Client: The target is dTDP-4-dehydrorhamnose 3,5-epimerase: MKITKTPINELIILEPKIFGDDRGYFIESFQEKWFIENISNTKFIQDNESKSSKGVLRGLHFQIPPFEQAKLVRVIEGEVLDVAVDLRKNSKTYGKHYSVILNSTNKKQFFVPRGFAHGFIVLSNTAIFSYKVDNLYSPSHDSGLAWNDEDLKIDWKINSSLIKLSEKDKIQSKFKDFVTPFS

The starting nanobody, numbered sequentially rather than by an antibody scheme, is: QVQLQESGGGLVQPGGSLRLSCAASGDIVELLVTGWYRQAPGHQRELVAVKYSEDVSGYTESVKGRFTISRDNARKMVYLQMNSLKPEDTAVYYCNAKVFYREGEETKRGKYWGQGTQVTVSS

Structure prediction before any mutation:
């Protein structure tokens, strides 16, 4: 497992070792003891999976304390741009974002700790997105920031007229009007 | 149909206090993230206070320690207690809320704004 640190502290890229030949490949996509010892003392309790078409954007999402979520995300099929925004009040990188291409070929995983907003956009015709979370979904604690925020200035790599959003993601708060619930 | 209506604005002297109320009407199941915003003439609207949950609130620096946001989810009310008012607090104040509400047999989520209430602080 290759570990790559990002410019934003605690955002980490993982690349599993790929074993393979002409018949296919094998990876250890997650091993809990290794993760706790080398990455974070994070106990993932739920795995989620989605399939989405090109231009679908889901984000930027977070859950309010005490239902914060850390995420370990990967793409089983297809390609996405995955984005995390630092919302930790006392962070030197508060309000900064980091983006990474995740796809079935590079097999990269992105670890997003608690205190970040998270989102992704599908760049391929379809993508199967898989992620682990360390806390349960709570509809009353679900919150977010606008995907197209003028201060965050996230480049989603697709013309905005082609982006497909849920109704929830169309009405998220602007960053200038945001007082973070995270420390 | 969900509507938010502010009240409690008015004219007050510097150092005075006002309490703003925001009544949410409609078939509301639950108030979620709620907040107060303000807009002075010639300025952009700005966040004043946000209530994320019963235990988590946030304030802009200019009002911290003077203003308190609260809510009553049973009565579907949002409040802003404004103490030690300054001329700089003069603005139209807007209530904002995300809500779960019923439309027929469906429960839906929406984000709504009030019409605003004027607060004027002058000697």
């Amino acid at each position: 497992m290759k570990i790559t640190k990002t410019p934003i502290n605690e955002l980490i890229i993982l690349e599993p070792k790929i074993f393979g030949d002409d018949r296919g490949y094998f990876i250890e996509s997650f091993q809990e003891k290794w993760f706790i010892e080398n990455i974070s003392n994070t106990k993932f309790i739920q795995d989620n999976e989605s399939k989405s078409s090109k231009g679908v954007l889901r984000g930027l999402h977070f859950q309010i304390p005490p239902f914060e979520q850390a995420k370990l995300v990967r793409v089983i099929e297809g390609e996405v741009l995955d984005v995390a925004v630092d919302l930790r009040k006392n962070s030197k990188t508060y309000g900064k974002h980091y983006s990474v291409i995740l796809n079935s070929t590079n097999k990269k995983q992105f670890f997003v700790p608690r205190g970040f907003a998270h989102g992704f956009i599908v760049l391929s015709n379809t993508a199967i997105f898989s992620y682990k979370v360390d806390n349960l979904y709570s509809p009353s604690h679900d919150s977010g920031l606008a995907w197209n925020d003028e201060d965050l200035k996230i480049d989603w790599k697709i013309n905005s007229s082609l982006i497909k959003l849920s109704e929830k993601d169309k009405i998220q708060s602007k960053f200038k009007d945001f007082v973070t619930p995270f420390s | 149909q969900v509507q938010l209506q502010e009240s409690g604005g008015g004219l007050v002297q510097p150092g005075g206090s006002l309490r703003l109320s925001c009544a949410a009407s409609g078939d509301i199941v639950e108030l979620l993230v709620t907040g107060w915003y303000r807009q002075a003439p010639g300025h952009q609207r700005e966040l004043v206070a946000v209530k994320y949950s019963e235990d988590v609130s946030g304030y802009t620096e200019s009002v911290k320690g003077r203003f308190t946001i609260s809510r009553d989810n049973a009565r579907k009310m949002v409040y802003l207690q404004m103490n030690s008012l300054k001329p700089e607090d003069t603005a139209v104040y807007y209530c904002n809320a995300k809500v779960f509400y019923r439309e027929g047999e469906e429960t839906k989520r929406g984000k709504y704004w009030g019409q605003g209430t004027q607060v004027t602080v002058s000697s």

Where do they meet?

Consultant: The nanobody covers target Ile64, the stretch from Pro139 to Asp142, and a largely looped region from Lys168 to Pro181, using all three CDRs and some framework. Every structure and outcome here is computed, with no experimental confirmation.

Client: What does p.Arg109Trp do in the nanobody's CDR3? The arginine forms a salt bridge with target Asp142 and lies against the like-charged Lys168.

Consultant: The modelled interaction gets weaker, so the starting design remains the parent sequence. Tryptophan still rests on Lys168, while binder Lys98 trades its hydrogen bond to target Gln172 for one to the Asp142 backbone. Losing the salt bridge probably costs more than the ring returns in this setting.

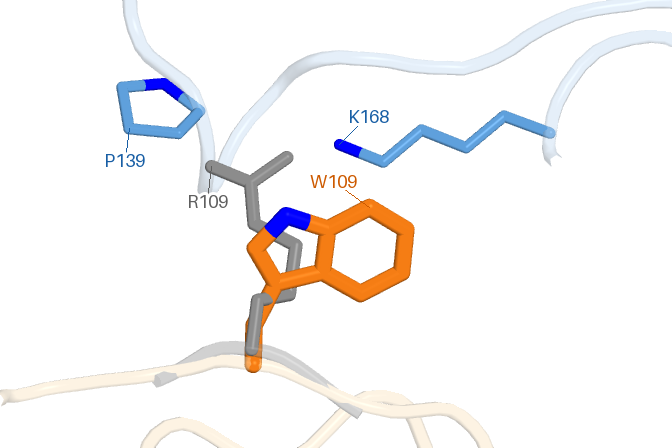
The p.Arg109Trp site by target Pro139 and Lys168, with the old binder laid onto the new pose, the old side chain gray, the new one orange and target residues blue. Only one of the repeated predictions is pictured each time, with dashes for its possible hydrogen bonds; a bond that most other predictions lack is treated as absent in the text.

Client: And p.Leu32Ser/p.Ser53Thr? Leu32 in CDR1 leans on target Ser140, and Ser53 in CDR2 grazes target Pro65.

Consultant: The modelled interface improves, and this becomes the parent sequence. Ser32 keeps the contact and hydrogen-bonds to the Ser140 backbone, while Thr53 brushes target Ile64, Pro65 and His141. Binder Lys98 leaves target Gln172 for the backbones of Pro139 and Asp142. A small polar residue may suit Ser140, but neither mutation can be credited alone.

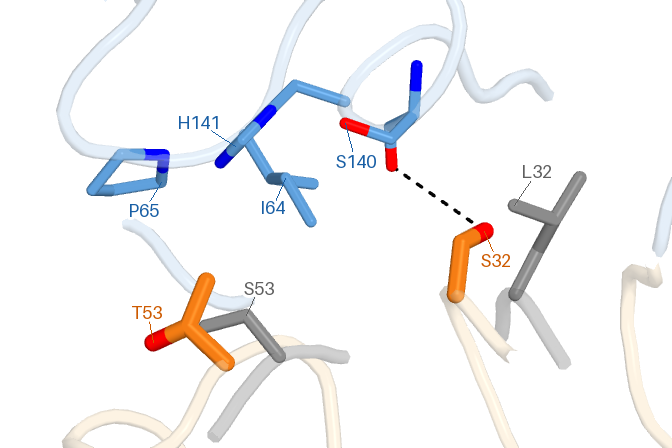
The p.Leu32Ser/p.Ser53Thr sites with target Ile64, Pro65, Ser140 and His141.

Client: What about p.Glu30Leu, where the CDR1 glutamate only skims target Ser140?

Consultant: It is predicted to be harmless but no help, so the parent sequence stands. Leucine is just as peripheral, suggesting that the charge matters little here.

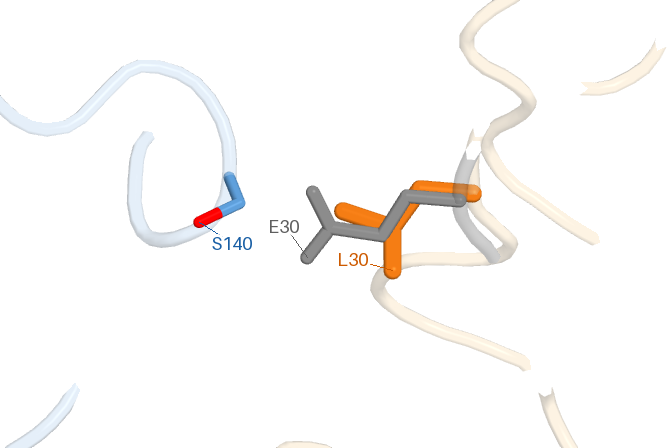
The p.Glu30Leu site beside target Ser140.

Client: Ser32 touches target Ser140 and bonds to its backbone. How does p.Ser32Ile fare?

Consultant: This mutant is far less likely to bind, by the model, and is dropped. It has no reliable pose. Isoleucine lacks the hydroxyl, but so does the original leucine, so branching close to the backbone may be the difficulty.

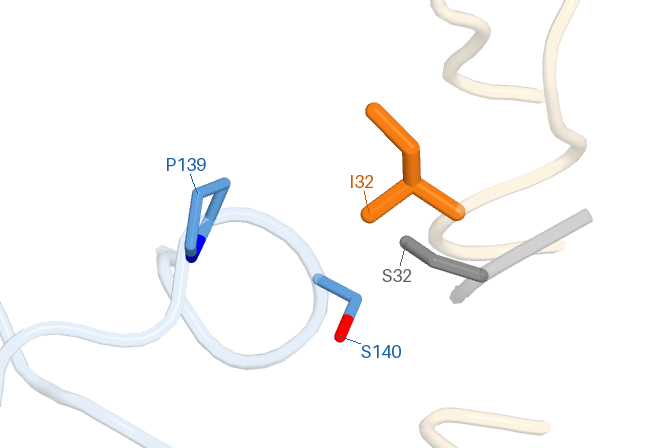
The p.Ser32Ile site with target Pro139 and Ser140.

Client: What about p.Arg109Trp in the current parent sequence, where the arginine hydrogen-bonds to target Tyr137?

Consultant: Here the modelled interaction gets stronger, and the mutation is kept. Tryptophan lies against target Lys168, binder Lys111 gains hydrogen bonds to target Gln172 and the Ile171 backbone, and binder Tyr37 meets target Asp177. With no salt bridge left to lose, a broad ring along the lysine's hydrocarbon stem is plausibly a net gain.

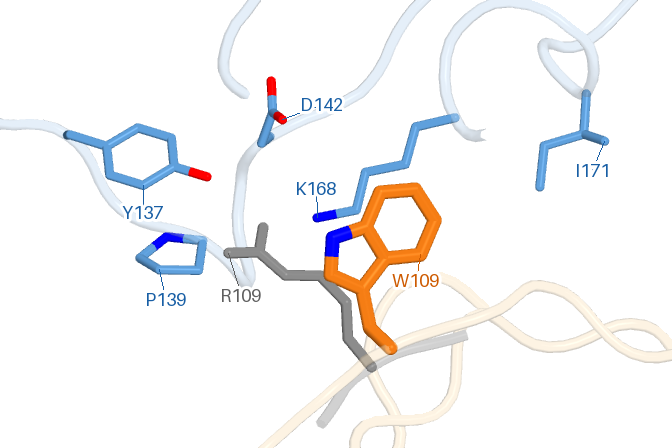
The p.Arg109Trp site with target Tyr137, Pro139, Asp142, Lys168 and Ile171.

Client: Consider p.Tyr52Asn/p.Tyr59His in CDR2. Tyr52 rests on target Ile64 and Pro181 and hydrogen-bonds to the Val179 backbone, while Tyr59 hardly reaches Val179.

Consultant: The modelled interface deteriorates sharply, so both tyrosines stay. No dependable pose emerges. Losing the ring between two hydrophobic residues is the likelier cause, though the mutations are not separated.

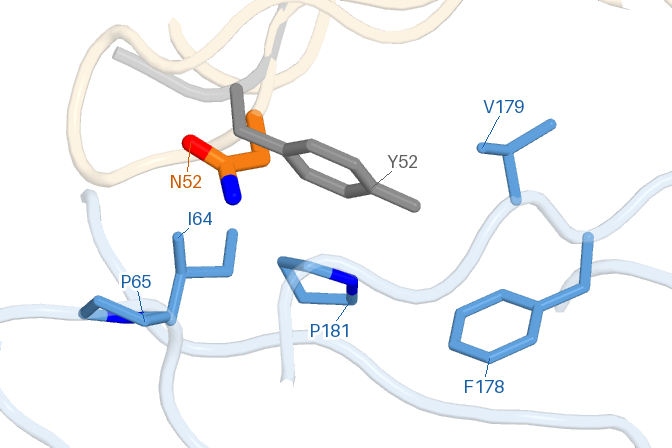
The p.Tyr52Asn site, with the mutant laid onto the earlier pose, by target Ile64, Pro65, Phe178, Val179 and Pro181.

Client: And p.Glu105Gly, at a CDR3 position with no lasting target contact?

Consultant: The modelled interaction is essentially unchanged, and the mutation is not adopted. Glycine makes no steady contact either, so the position probably lies outside the interface.

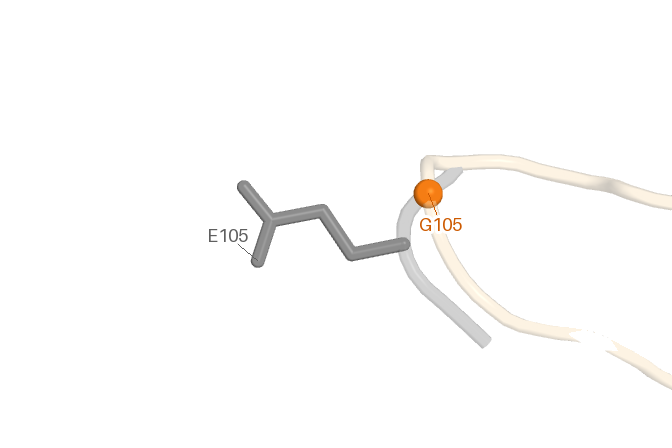
The p.Glu105Gly site, with no target residue near enough to draw.

Client: How does p.Glu30Tyr compare, given the glutamate's faint contact with target Ser140?

Consultant: It is predicted to be harmful and is set aside. Tyrosine does sit more fully against Ser140, so the contacts don't explain the loss.

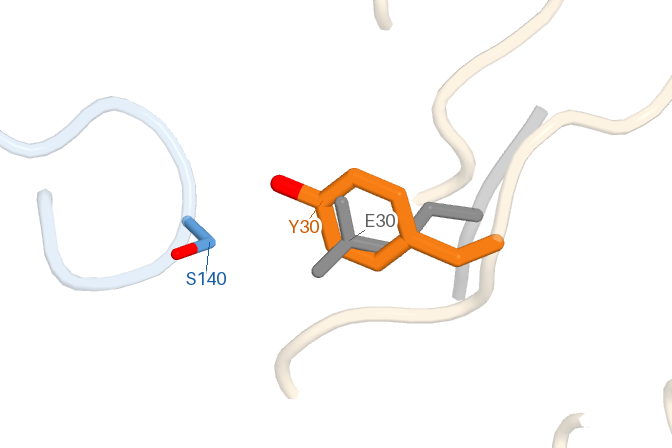
The p.Glu30Tyr site next to target Ser140.

Client: What of p.Val33Thr? This CDR1 valine just brushes target Ile64.

Consultant: The mutant is more likely to bind, by the model, and becomes the parent sequence. Threonine has a similar shape, with a hydroxyl replacing a methyl, and touches Ile64 just as lightly. The contacts offer no reason for the gain.

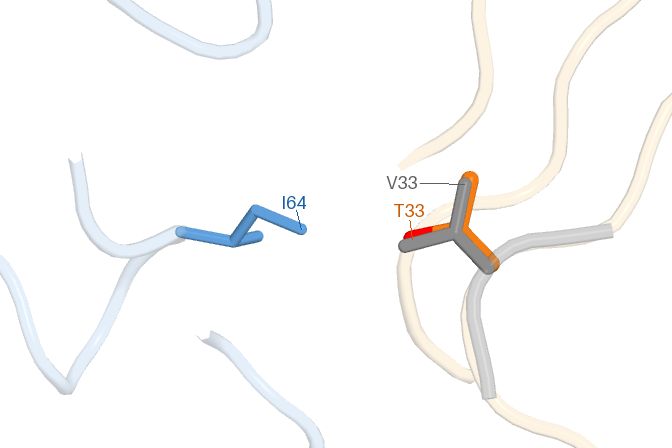
The p.Val33Thr site near target Ile64.

Client: And p.Glu30Pro, at that position on the fringe of target Ser140?

Consultant: The modelled interaction gets much weaker, so glutamate stays. Proline makes no steady contact. Binder Lys111 gains a hydrogen bond to target Ser173, but Ser32 loses its contact with target Ser140, and Lys98 its bond to the Pro139 backbone. Proline's constrained backbone may reshape CDR1 and unsettle its neighbours.

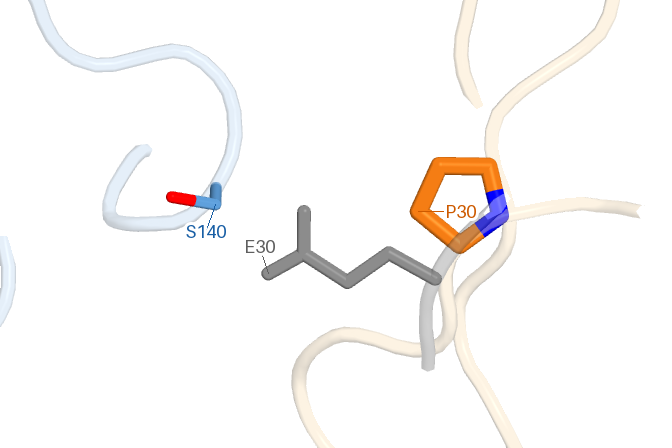
The p.Glu30Pro site with target Ser140.

Client: Ser32 now simply rests against target Ser140. What happens with p.Ser32Asp?

Consultant: It is predicted to be very harmful and is discarded. The model finds no convincing pose. A negative charge may be hard to accommodate against this stretch of target backbone.

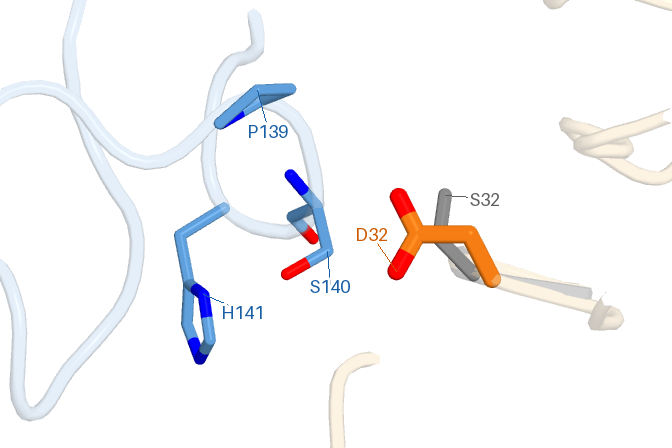
The p.Ser32Asp site with target Pro139, Ser140 and His141.

Client: In CDR3, Phe100 covers target Pro139 and Ser140. What does p.Phe100Val do?

Consultant: The modelled interface deteriorates greatly, and phenylalanine is retained. Valine reaches only Ser140, and a new hydrogen bond from binder Glu30 to that serine does not compensate. Aromatic rings stack well on proline, so losing the Pro139 contact is the probable cause.

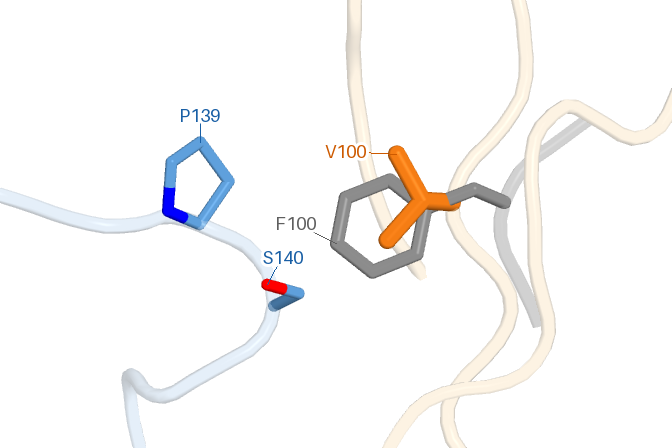
The p.Phe100Val site with target Pro139 and Ser140.

Client: What about p.Ser32Asn, replacing the serine that sits on target Ser140?

Consultant: It is predicted to be harmless, without a gain, so serine stays. Asparagine keeps the contact and hydrogen-bonds to the Ser140 backbone, while binder Lys98 loses its bond to target Pro139. Since asparagine is about aspartate's size, charge looks like aspartate's problem.

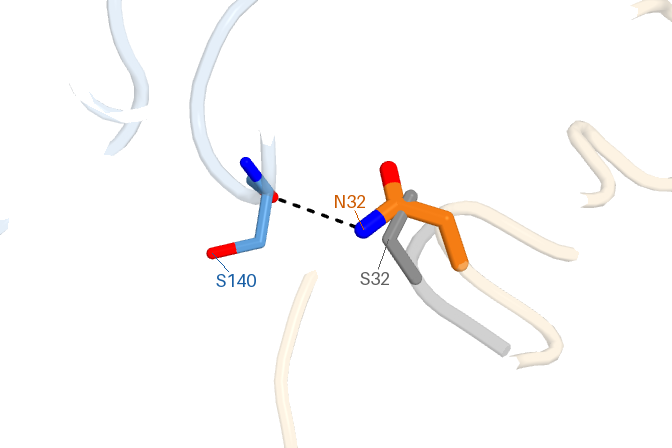
The p.Ser32Asn site against target Ser140.

Client: And p.Tyr52Phe/p.Phe100Tyr? Tyr52 contacts target Ile64 and Pro181 and bonds to the Val179 backbone, while Phe100 lies over target Pro139 and Ser140.

Consultant: This mutant is much less likely to bind, by the model, and the parent sequence holds. Its pose is too uncertain to read. Removing the hydroxyl at 52 may cost a hydrogen bond, adding one at 100 may crowd the site, or both.

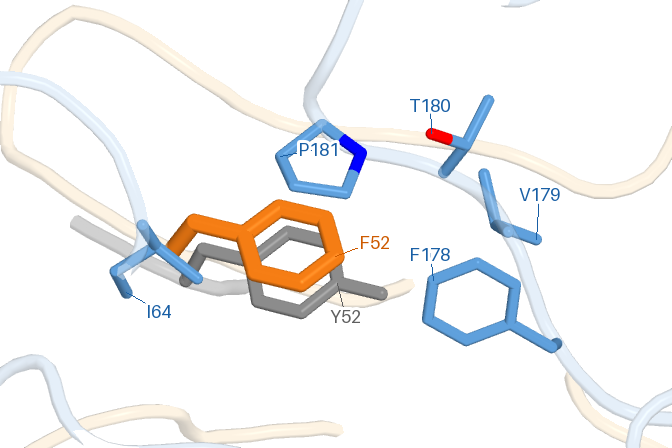
The p.Tyr52Phe site with target Ile64, Phe178, Val179, Thr180 and Pro181.

Client: How about p.Val56Ile, where the CDR2 valine leans on target Pro181?

Consultant: It is predicted to be helpful and is carried forward. Isoleucine keeps Pro181 and also reaches target Pro65, so its extra carbon probably lets it span both hydrophobic rings.

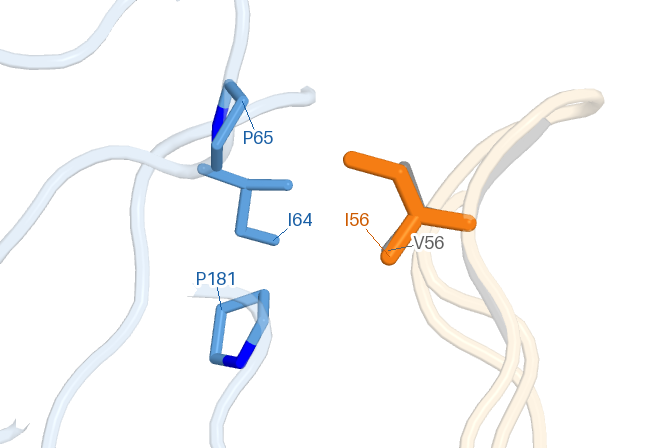
The p.Val56Ile site with target Ile64, Pro65 and Pro181.

Client: Which design is best overall?

Consultant: The one carrying p.Leu32Ser/p.Val33Thr/p.Ser53Thr/p.Val56Ile/p.Arg109Trp. Its modelled interface is confident and far better than the starting one. Its sequence is: QVQLQESGGGLVQPGGSLRLSCAASGDIVELSTTGWYRQAPGHQRELVAVKYTEDISGYTESVKGRFTISRDNARKMVYLQMNSLKPEDTAVYYCNAKVFYREGEETKWGKYWGQGTQVTVSS

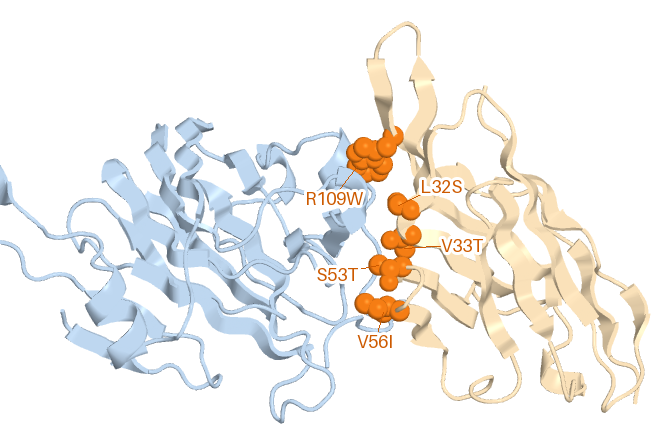
The whole final complex, with the target pale blue, the binder pale orange and side chains that differ from the start as orange spheres.

Client: So what does this target want from a binder?

Consultant: The predictions favor binder Tyr52 and Ile56 on the target's hydrophobic Ile64, Pro65 and Pro181, with the tyrosine also bonding to the Val179 backbone. Around target Pro139 and Ser140, they favor phenylalanine at 100 and a small, neutral, polar residue at 32, with binder Lys98 bonding to the nearby backbone. Tryptophan at 109 suits target Lys168 and Ile171, though it helps only in the background where arginine has no salt bridge. Threonine is favored at 33, for unclear reasons.

Binder Lys111 holds target Ile171, and framework Tyr37, Arg45 and Leu47 line target Lys176, Asp177 and Val179, although no mutant probes them. The predictions argue against isoleucine or aspartate at 32, proline or tyrosine at 30, valine at 100, and either paired change that replaces Tyr52.